An arginine stands out on the mostly helical binding site of this target, a HEPN domain-containing protein from Bacillota. With a glutamate as its next-door neighbor, it puts opposite charges side by side for a binder to deal with. Ours is a 120-residue nanobody, and all the structures and outcomes here come from computation, not from measurement.

Target: MNYWLDMGEYDLNTAKAMLDTKRYLYVGFMCHQVIEKMLKGSYVSQKEEVPPYTHNLAYLAELTGLTEEFTEDQRAFIRELRPLNIETRYPENKERIMQALDNEKCLEIYSKTKELSEWIQKRLRS

Starting nanobody: QVQLVESGGGLVQPGGSLRLSCAASGFSFRITSMSWVRQAPGEGFEWVSSISFVNITEDGDSAKGRFTTSRDDAKNTLYLQMSNLQPEDTGVYYCATEYDKGGRREFGSWGQGTQVTVSS

Predicted structure:
Amino acid sequence: MNYWLDMGEYDLNTAKAMLDTKRYLYVGFMCHQVIEKMLKGSYVSQKEEVPPYTHNLAYLAELTGLTEEFTEDQRAFIRELRPLNIETRYPENKERIMQALDNEKCLEIYSKTKELSEWIQKRLRS
Amino acid sequence: QVQLVESGGGLVQPGGSLRLSCAASGFSFRITSMSWVRQAPGEGFEWVSSISFVNITEDGDSAKGRFTTSRDDAKNTLYLQMSNLQPEDTGVYYCATEYDKGGRREFGSWGQGTQVTVSS
């Protein structure tokens, strides 16, 4: 049983709900959480160990060996998710993120998150 | 294909101001982090500032307090507002796409640069 993949799928559904209700700050945050959990799920599937306690997506991608298999666009997207982990940010950064995110940005972020999540999961099932 | 075209450079007196622009095309600018980088005559590249696609900025030592980086996603344009320019700010200013490799800031695509000259 891969708890991380199940919770990542749950978070993807939550991101969609936030998008549909125009809660853009949380679209960004939930998309970060989706990929974090999918990478932790990949770690558990490969190594059968508890994943590191970290929110650093690039580091998790490197530990799982997925960085070398990512396209340049996927690696760039991993970087772009980094500021969206708002649980670790100053309040003023949260306000800047909230003001900068709109429907078009969130739709694109959500779509790329869904695609990358599906890509990771397909590799684990092969 | 990625294209970045800087403009707005020129000759300015010490204490003056300039606004640089970088027109971007061929990639999803609205979700891409961007940087300004400069090169003084006879020197290496110096990172000036960065702005994430959610408008969070980071400034290098040379930019702090004097330069403001901004972006207009509707126009696919990155800006650098420079004020209180001094002769040591002379150089070629580039815009670049930014990514993370092994925890270090790396630059992907670069523009051709725009010359800034500060002299009396």
């Amino acid at each position: 049983m891969n708890y991380w993949l199940d919770m990542g799928e749950y978070d993807l559904n939550t991101a969609k709900a936030m998008l549909d209700t125009k809660r853009y700050l949380y679209v960004g945050f939930m998309c970060h959480q989706v990929i974090e959990k999918m990478l932790k799920g990949s770690y558990v599937s490969q190594k059968e160990e508890v994943p590191p306690y970290t929110h650093n997506l690039a580091y998790l991608a490197e530990l799982t060996g997925l960085t070398e298999e990512f396209t340049e666009d996927q690696r760039a997207f991993i970087r772009e998710l980094r500021p969206l982990n708002i649980e670790t940010r100053y309040p003023e950064n949260k306000e800047r993120i909230m003001q900068a995110l709109d429907n078009e940005k969130c739709l694109e972020i959500y779509s790329k998150t869904k695609e990358l999540s599906e890509w990771i999961q397909k590799r684990l099932r092969s | 294909q990625v294209q970045l075209v800087e403009s707005g450079g020129g000759l300015v007196q010490p204490g003056g101001s300039l606004r640089l622009s970088c027109a971007a095309s061929g990639f999803s600018f609205r979700i891409t982090s961007m940087s300004w980088v400069r090169q003084a005559p006879g020197e290496g590249f110096e990172w000036v500032s960065s702005i994430s696609f959610v408008n969070i900025t980071e400034d290098g030592d040379s930019a702090k307090g004097r330069f403001t980086t901004s972006r207009d996603d509707a126009k696919n344009t990155l800006y650098l507002q420079m004020s209180n320019l001094q002769p040591e700010d002379t150089g070629v200013y580039y815009c670049a796409t930014e990514y993370d490799k092994g925890g270090r800031r790396e630059f992907g695509s670069w523009g051709q640069g725009t010359q800034v000259t500060v002299s009396s």

Numbering runs sequentially along each chain, with no antibody scheme. The arginine is target R79, and it faces the nanobody's CDR3 loop, while its neighbor E80 meets CDR1 and CDR2. Each trial alters the template, meaning the best design so far, and substitutions are always in the binder.

## Trial 1: F53->R

In CDR2, F53 rests against target E80, L84 and I109, and its backbone hydrogen-bonds to K105. The modeled complex suggests that F53->R greatly loosens binding, and the template stays. No reliable pose emerges. Arginine probably brings a charge where leucine and isoleucine call for a nonpolar partner.

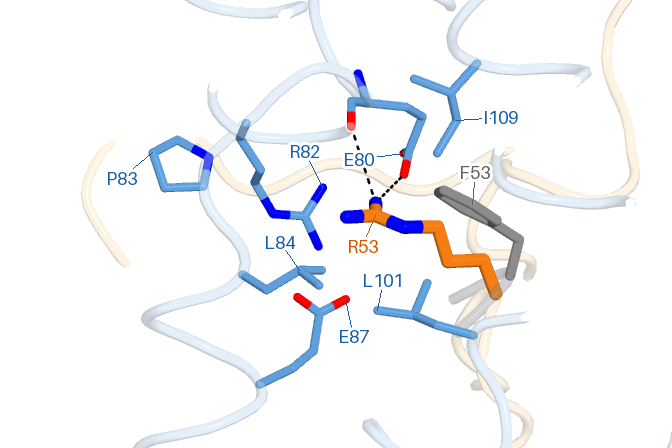
F53->R near target E80, L84 and I109, with the old side chain gray, the new one orange and target residues blue. In every panel, a dashed line is a polar contact in that particular model; only those that persist from model to model count as bonds in the text.

## Trial 2: I31->H and D100->K

I31 in CDR1 leans on target E108 and K112, while D100 in CDR3 lies along R79 and forms a salt bridge with R82. Swapping in I31->H and D100->K is predicted to leave a much weaker binder, so neither is kept. The binder cannot be placed with confidence. Lysine beside the target's arginines is a suspect, but the two effects cannot be separated.

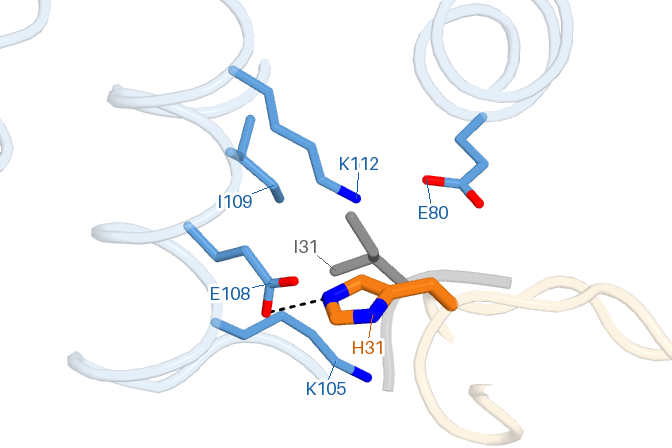
I31->H with target K105, E108 and K112.

## Trial 3: K101->Y

K101 in CDR3 has no lasting contact with the target. After K101->Y, the binder is predicted to bind tighter, and this becomes the template. The tyrosine settles against target T67 and R75, plausibly adding buried surface where lysine offered little. Elsewhere, binder R30 switches its salt bridge from target E104 to E108.

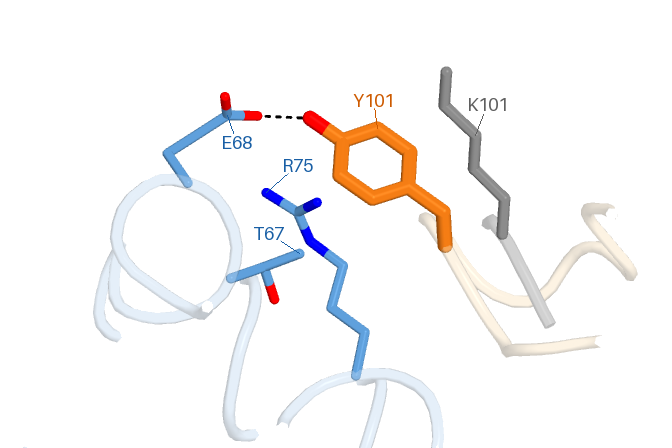
K101->Y with target T67, E68 and R75.

## Trial 4: I31->W and E58->Q

I31 now touches target K105, E108 and K112, and binder E58 in CDR2 pairs with R79. Applied to the template, I31->W and E58->Q strongly disfavor predicted binding and are dropped. There is no trustworthy pose to inspect. Tryptophan may be too bulky, glutamine gives up a charge pair, and either could be responsible.

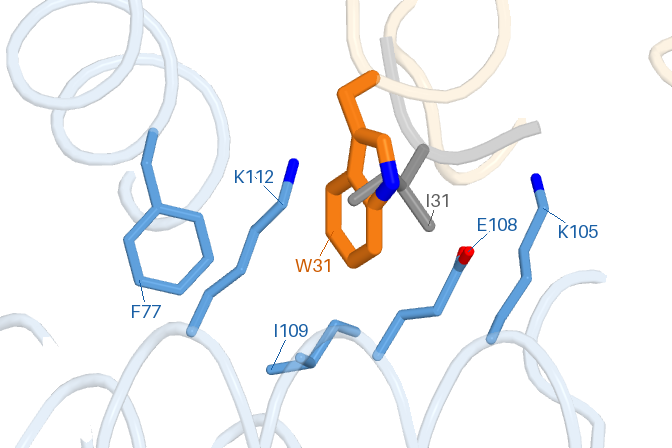
I31->W with target F77, K105, E108 and K112.

## Trial 5: S28->A

S28 in CDR1 hydrogen-bonds to target E108. With S28->A, binding is expected to decrease, so serine stays. Alanine makes no steady contact, and binder R30 moves from target E108 back to E104. The missing hydroxyl may have helped position this template's loop.

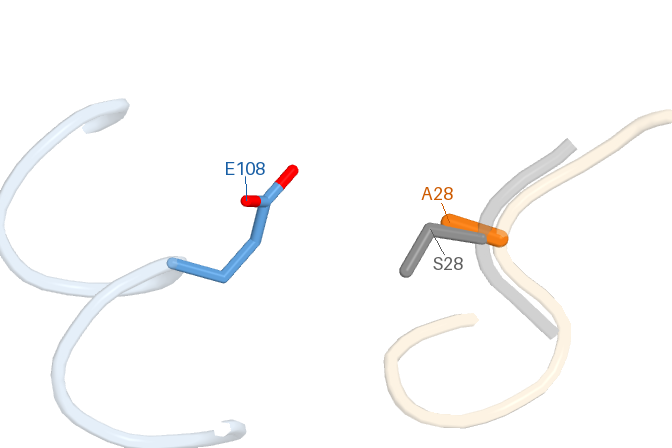
S28->A beside target E108.

## Trial 6: E98->Q

E98 in CDR3 lies against target R79 and forms a salt bridge with it. E98->Q renders the binder less potent in the prediction and is set aside. Glutamine only grazes target E80, and binder E58 loses its own bridge to R79. Since glutamine is nearly the same shape as glutamate, the negative charge seems to be what matters.

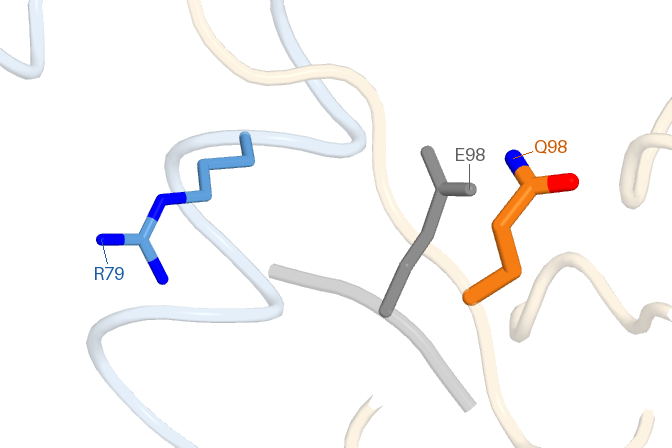
E98->Q beside target R79.

## Trial 7: R30->F and Y99->F

R30 in CDR1 touches target K105 and pairs with E108, while Y99 in CDR3 covers E72, R75 and A76. The modeled complex suggests that R30->F with Y99->F loosens binding, and the template holds. F99 keeps the same neighbors, and F30 lies against E104, K105 and E108. The salt bridge is gone, as is binder S28's hydrogen bond. Losing these polar links may be the cost, though the tyrosine hydroxyl could also count.

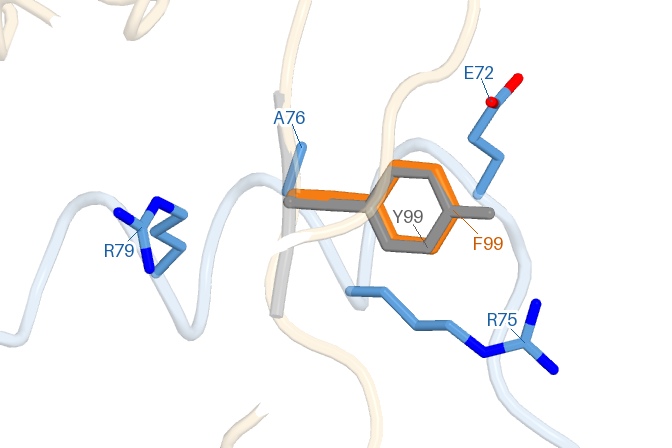
Y99->F with target E72, R75, A76 and R79.

## Trial 8: D100->R

In this template, D100 rests on target R79 and forms a salt bridge with it. Swapping in D100->R should leave a weaker binder, according to the model, so it is discarded. The new arginine scarcely reaches R79, and binder E58 and E98 both lose their bridges to it. Repulsion between like charges probably unsettles the whole cluster.

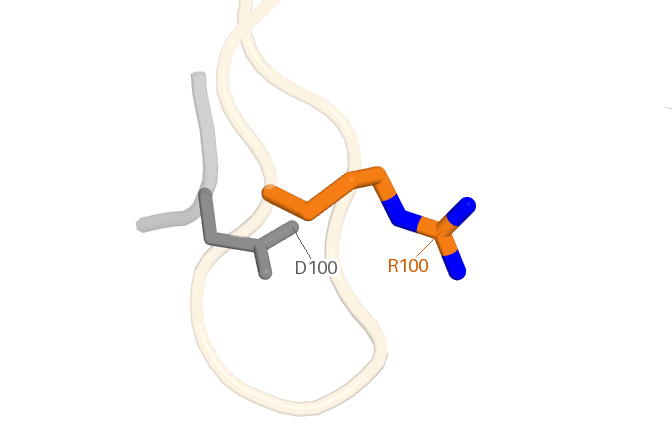
D100->R, with the old binder overlaid on the new pose.

## Trial 9: G102->Q

G102 in CDR3 hydrogen-bonds to target E62 through its backbone. After G102->Q, the binder is predicted to bind more loosely, and glycine is retained. Glutamine preserves the bond and adds packing against E62, so the contacts do not explain the loss. Perhaps the loop needs a backbone shape that glycine adopts more easily.

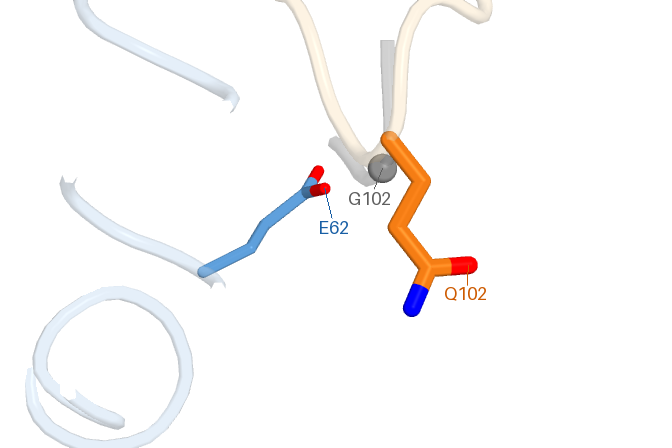
G102->Q beside target E62.

## Trial 10: R30->K and T32->R

R30 still touches target K105 and pairs with E108, while nearby T32 only brushes E80. Applied together, R30->K and T32->R strongly favor predicted binding, and both enter the template. K30 keeps its predecessor's contacts and also lies against E104, and R32 reaches A76. Long, positive side chains plausibly suit this acid-rich stretch, but this trial cannot divide the credit.

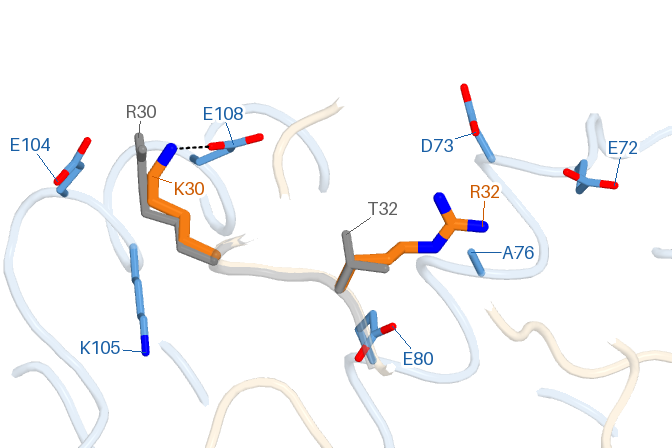
R30->K and T32->R with target A76, E80, E104, K105 and E108.

## Trial 11: D100->G

D100 remains packed against target R79 and paired with its charge. With D100->G, binding is expected to stay about level, and the template is unchanged. Glycine hydrogen-bonds to R79 through its backbone, while binder Y101 gains packing on target A58 and I78 and a hydrogen bond to T67. These may offset the lost bridge. Position 100 appears to tolerate losing its charge better than reversing it.

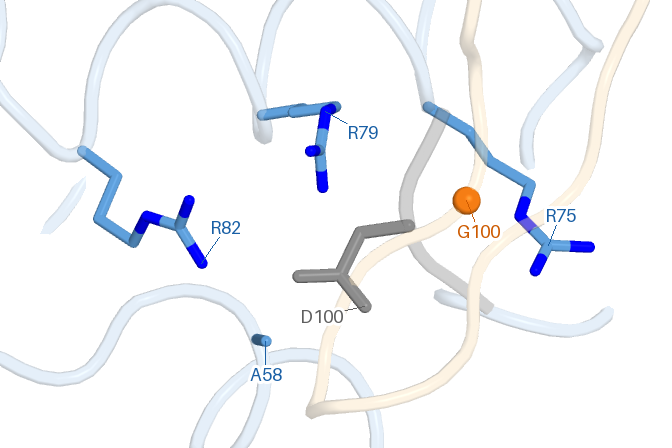
D100->G with target A58, R75, R79 and R82.

## Trial 12: R32->T and F53->L

R32 rests on target A76, and F53 sits against E80, L84 and I109 with a backbone bond to K105. R32->T plus F53->L renders the binder less potent in the model, so neither goes forward. Threonine barely reaches E80, and leucine keeps the old contacts except L84. Both shorten a side chain, and either could account for the drop.

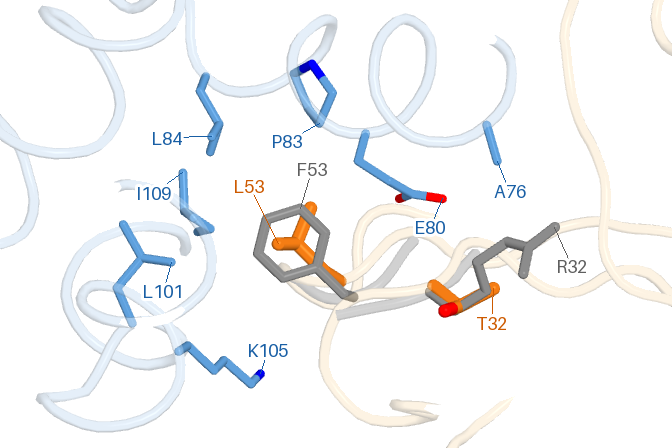
R32->T and F53->L with target A76, E80, L84 and I109.

## Trial 13: S33->N

S33 in CDR1 hydrogen-bonds to target E80 through both backbone and side chain. The modeled complex suggests that S33->N leaves binding essentially unchanged, so serine remains. Asparagine keeps the backbone bond and trades the side-chain bond for packing, while binder R32 gains a salt bridge to E80. The gains and the loss may simply balance.

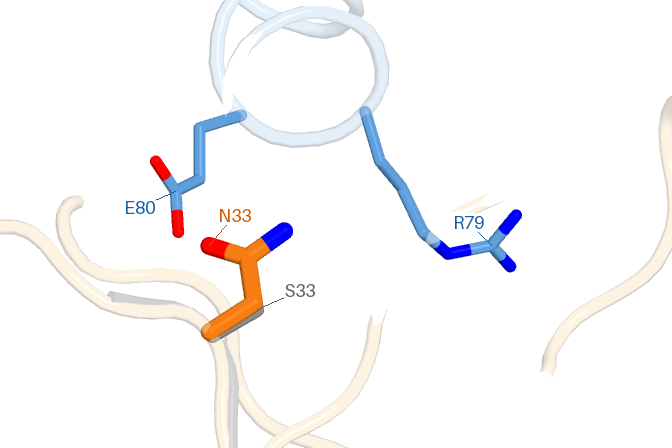
S33->N with target R79 and E80.

## Trial 14: E98->K

E98 still packs against target R79 and pairs with it. Swapping in E98->K is predicted to leave a weaker binder, and glutamate stays. Lysine manages only a backbone hydrogen bond to R79. Binder E58 loses its bridge, and Y99 slips off target R75 and A76. With neutral and positive replacements both faring worse than the template, this position seems to need an acid.

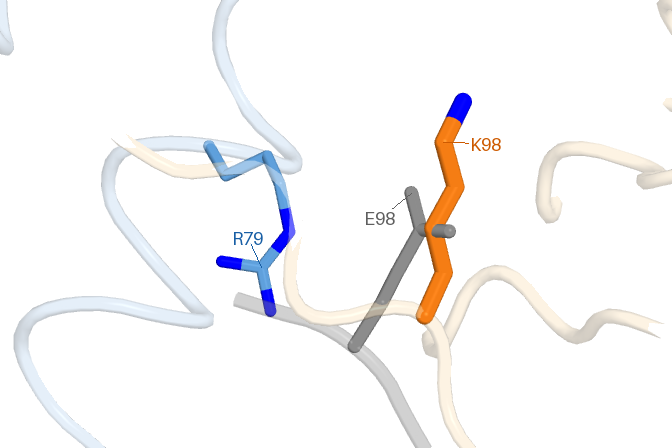
E98->K beside target R79.

## Trial 15: G103->N

G103 in CDR3 makes no consistent contact with the target. After G103->N, the binder is expected to bind tighter, and asparagine joins the template. It hydrogen-bonds to target N56 and packs against Y59, probably anchoring an unused part of the loop. CDR1 shifts too: R32 pairs with target E80 and S33 engages R79, while S28 and K30 let go of E108. The S28 bond is therefore apparently not needed in every template.

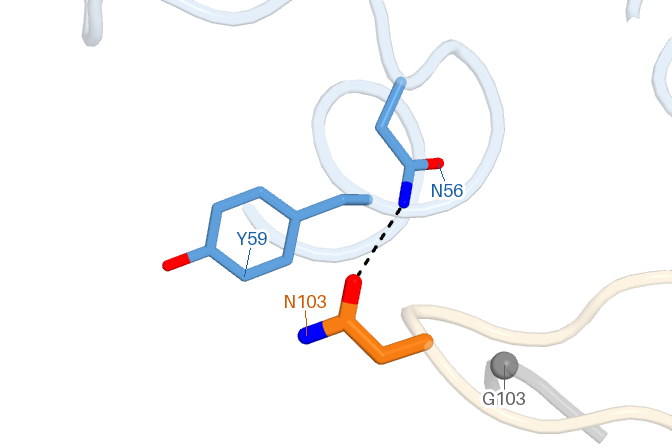
G103->N with target N56 and Y59.

## Trial 16: R32->F and Y99->R

R32 touches target A76 and pairs with E80, while Y99 covers E72, R75 and A76 and hydrogen-bonds to E72. Applied to the template, R32->F and Y99->R heavily disfavor predicted binding and are rejected. F32 touches A76 and E80 but cannot form a salt bridge, R99 holds only E72, and binder S33 loses R79. The lost charge pair and the lost aromatic surface could both contribute.

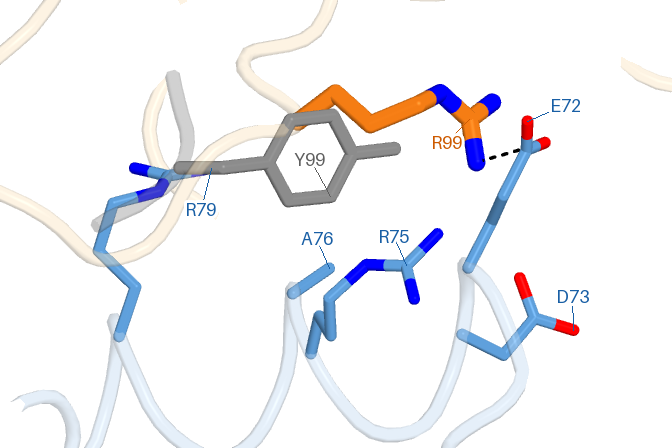
Y99->R with target E72, R75, A76 and R79.

## Trial 17: F53->L

F53 now nestles among target E80, L84, L101, K105 and I109. With F53->L alone, binding is expected to stay roughly level, and phenylalanine is kept. Leucine touches E80 and I109 and makes a backbone bond to K105, while binder S28 and K30 regain E108. Nonpolar character seems more important here than the ring. This also points to R32->T as the likelier cost in trial 12, although the template has since changed.

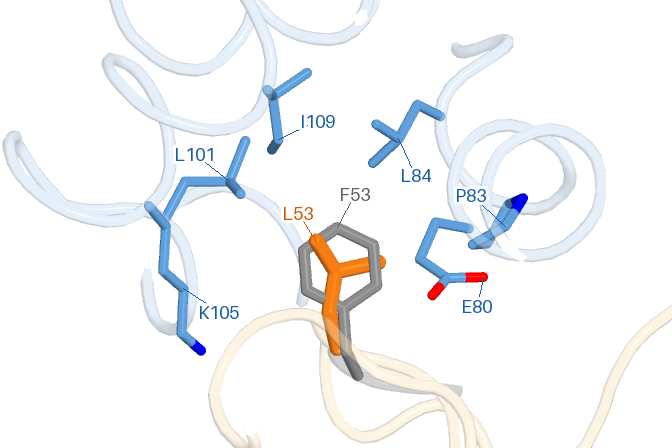
F53->L with target E80, L84, L101, K105 and I109.

## Trial 18: E58->W and N103->S

Binder E58 now pairs with target R82, and N103 holds target N56 and Y59. E58->W with N103->S renders the binder far less potent in the prediction, so the template stands. Tryptophan only skims R79, serine finds no steady partner, and binder R32 and S33 lose their links to E80 and R79, respectively. Polar anchors disappear at both substituted positions, so neither can take the blame alone.

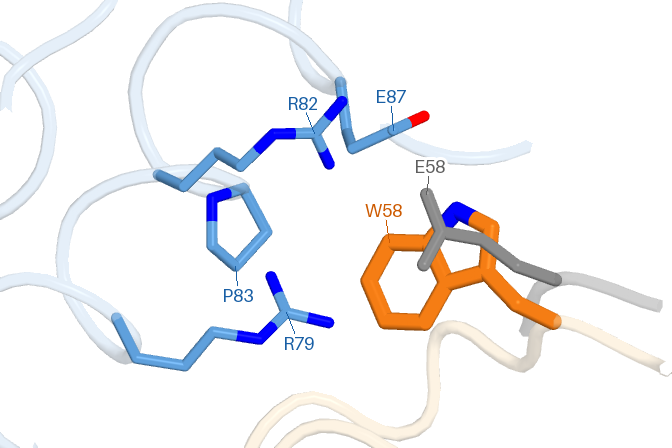
E58->W with target R79, R82, P83 and E87.

## What the target wants

The best design overall comes from trial 15 and carries R30->K, T32->R, K101->Y and G103->N. Its modeled interface is confident, and it is predicted to bind far better than the starting nanobody.

Final nanobody: QVQLVESGGGLVQPGGSLRLSCAASGFSFKIRSMSWVRQAPGEGFEWVSSISFVNITEDGDSAKGRFTTSRDDAKNTLYLQMSNLQPEDTGVYYCATEYDYGNRREFGSWGQGTQVTVSS

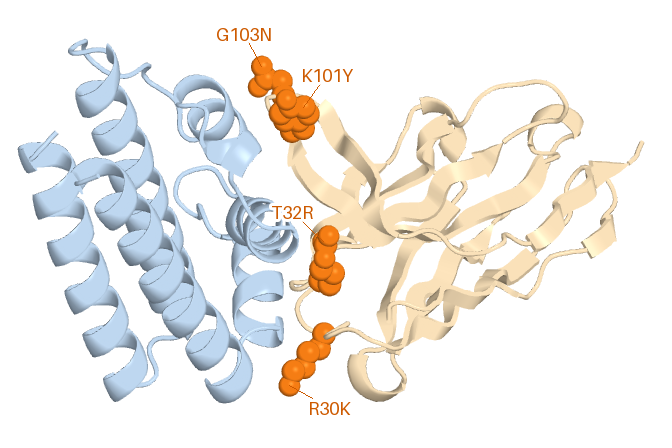
The whole final complex, with the target pale blue, the binder pale orange and side chains that differ from the start as orange spheres.

The predictions favor acids facing target R79 and R82. Binder E98 is the clearest case, with E58 and D100 alongside it, although D100 can give way to glycine. In CDR1, the favored charge flips: K30 and R32 meet target E104 and E80, and a small polar residue at position 33 keeps a backbone bond to E80.

In CDR2, position 53 suits a nonpolar side chain, either phenylalanine or leucine, facing target I109. Binder V54 and I56 cover the surface around target I97, though neither was varied. CDR3 extends the interface with Y99 over target E72, R75 and A76, Y101 against T67, and N103 reaching N56 and Y59.

The predictions discourage positive charge at binder positions 53, 98 and 100, neutralizing E98, and replacing G102 with glutamine. Aromatic replacements for I31 and loss of the E58 acid also warrant caution, though each was tried only alongside another substitution.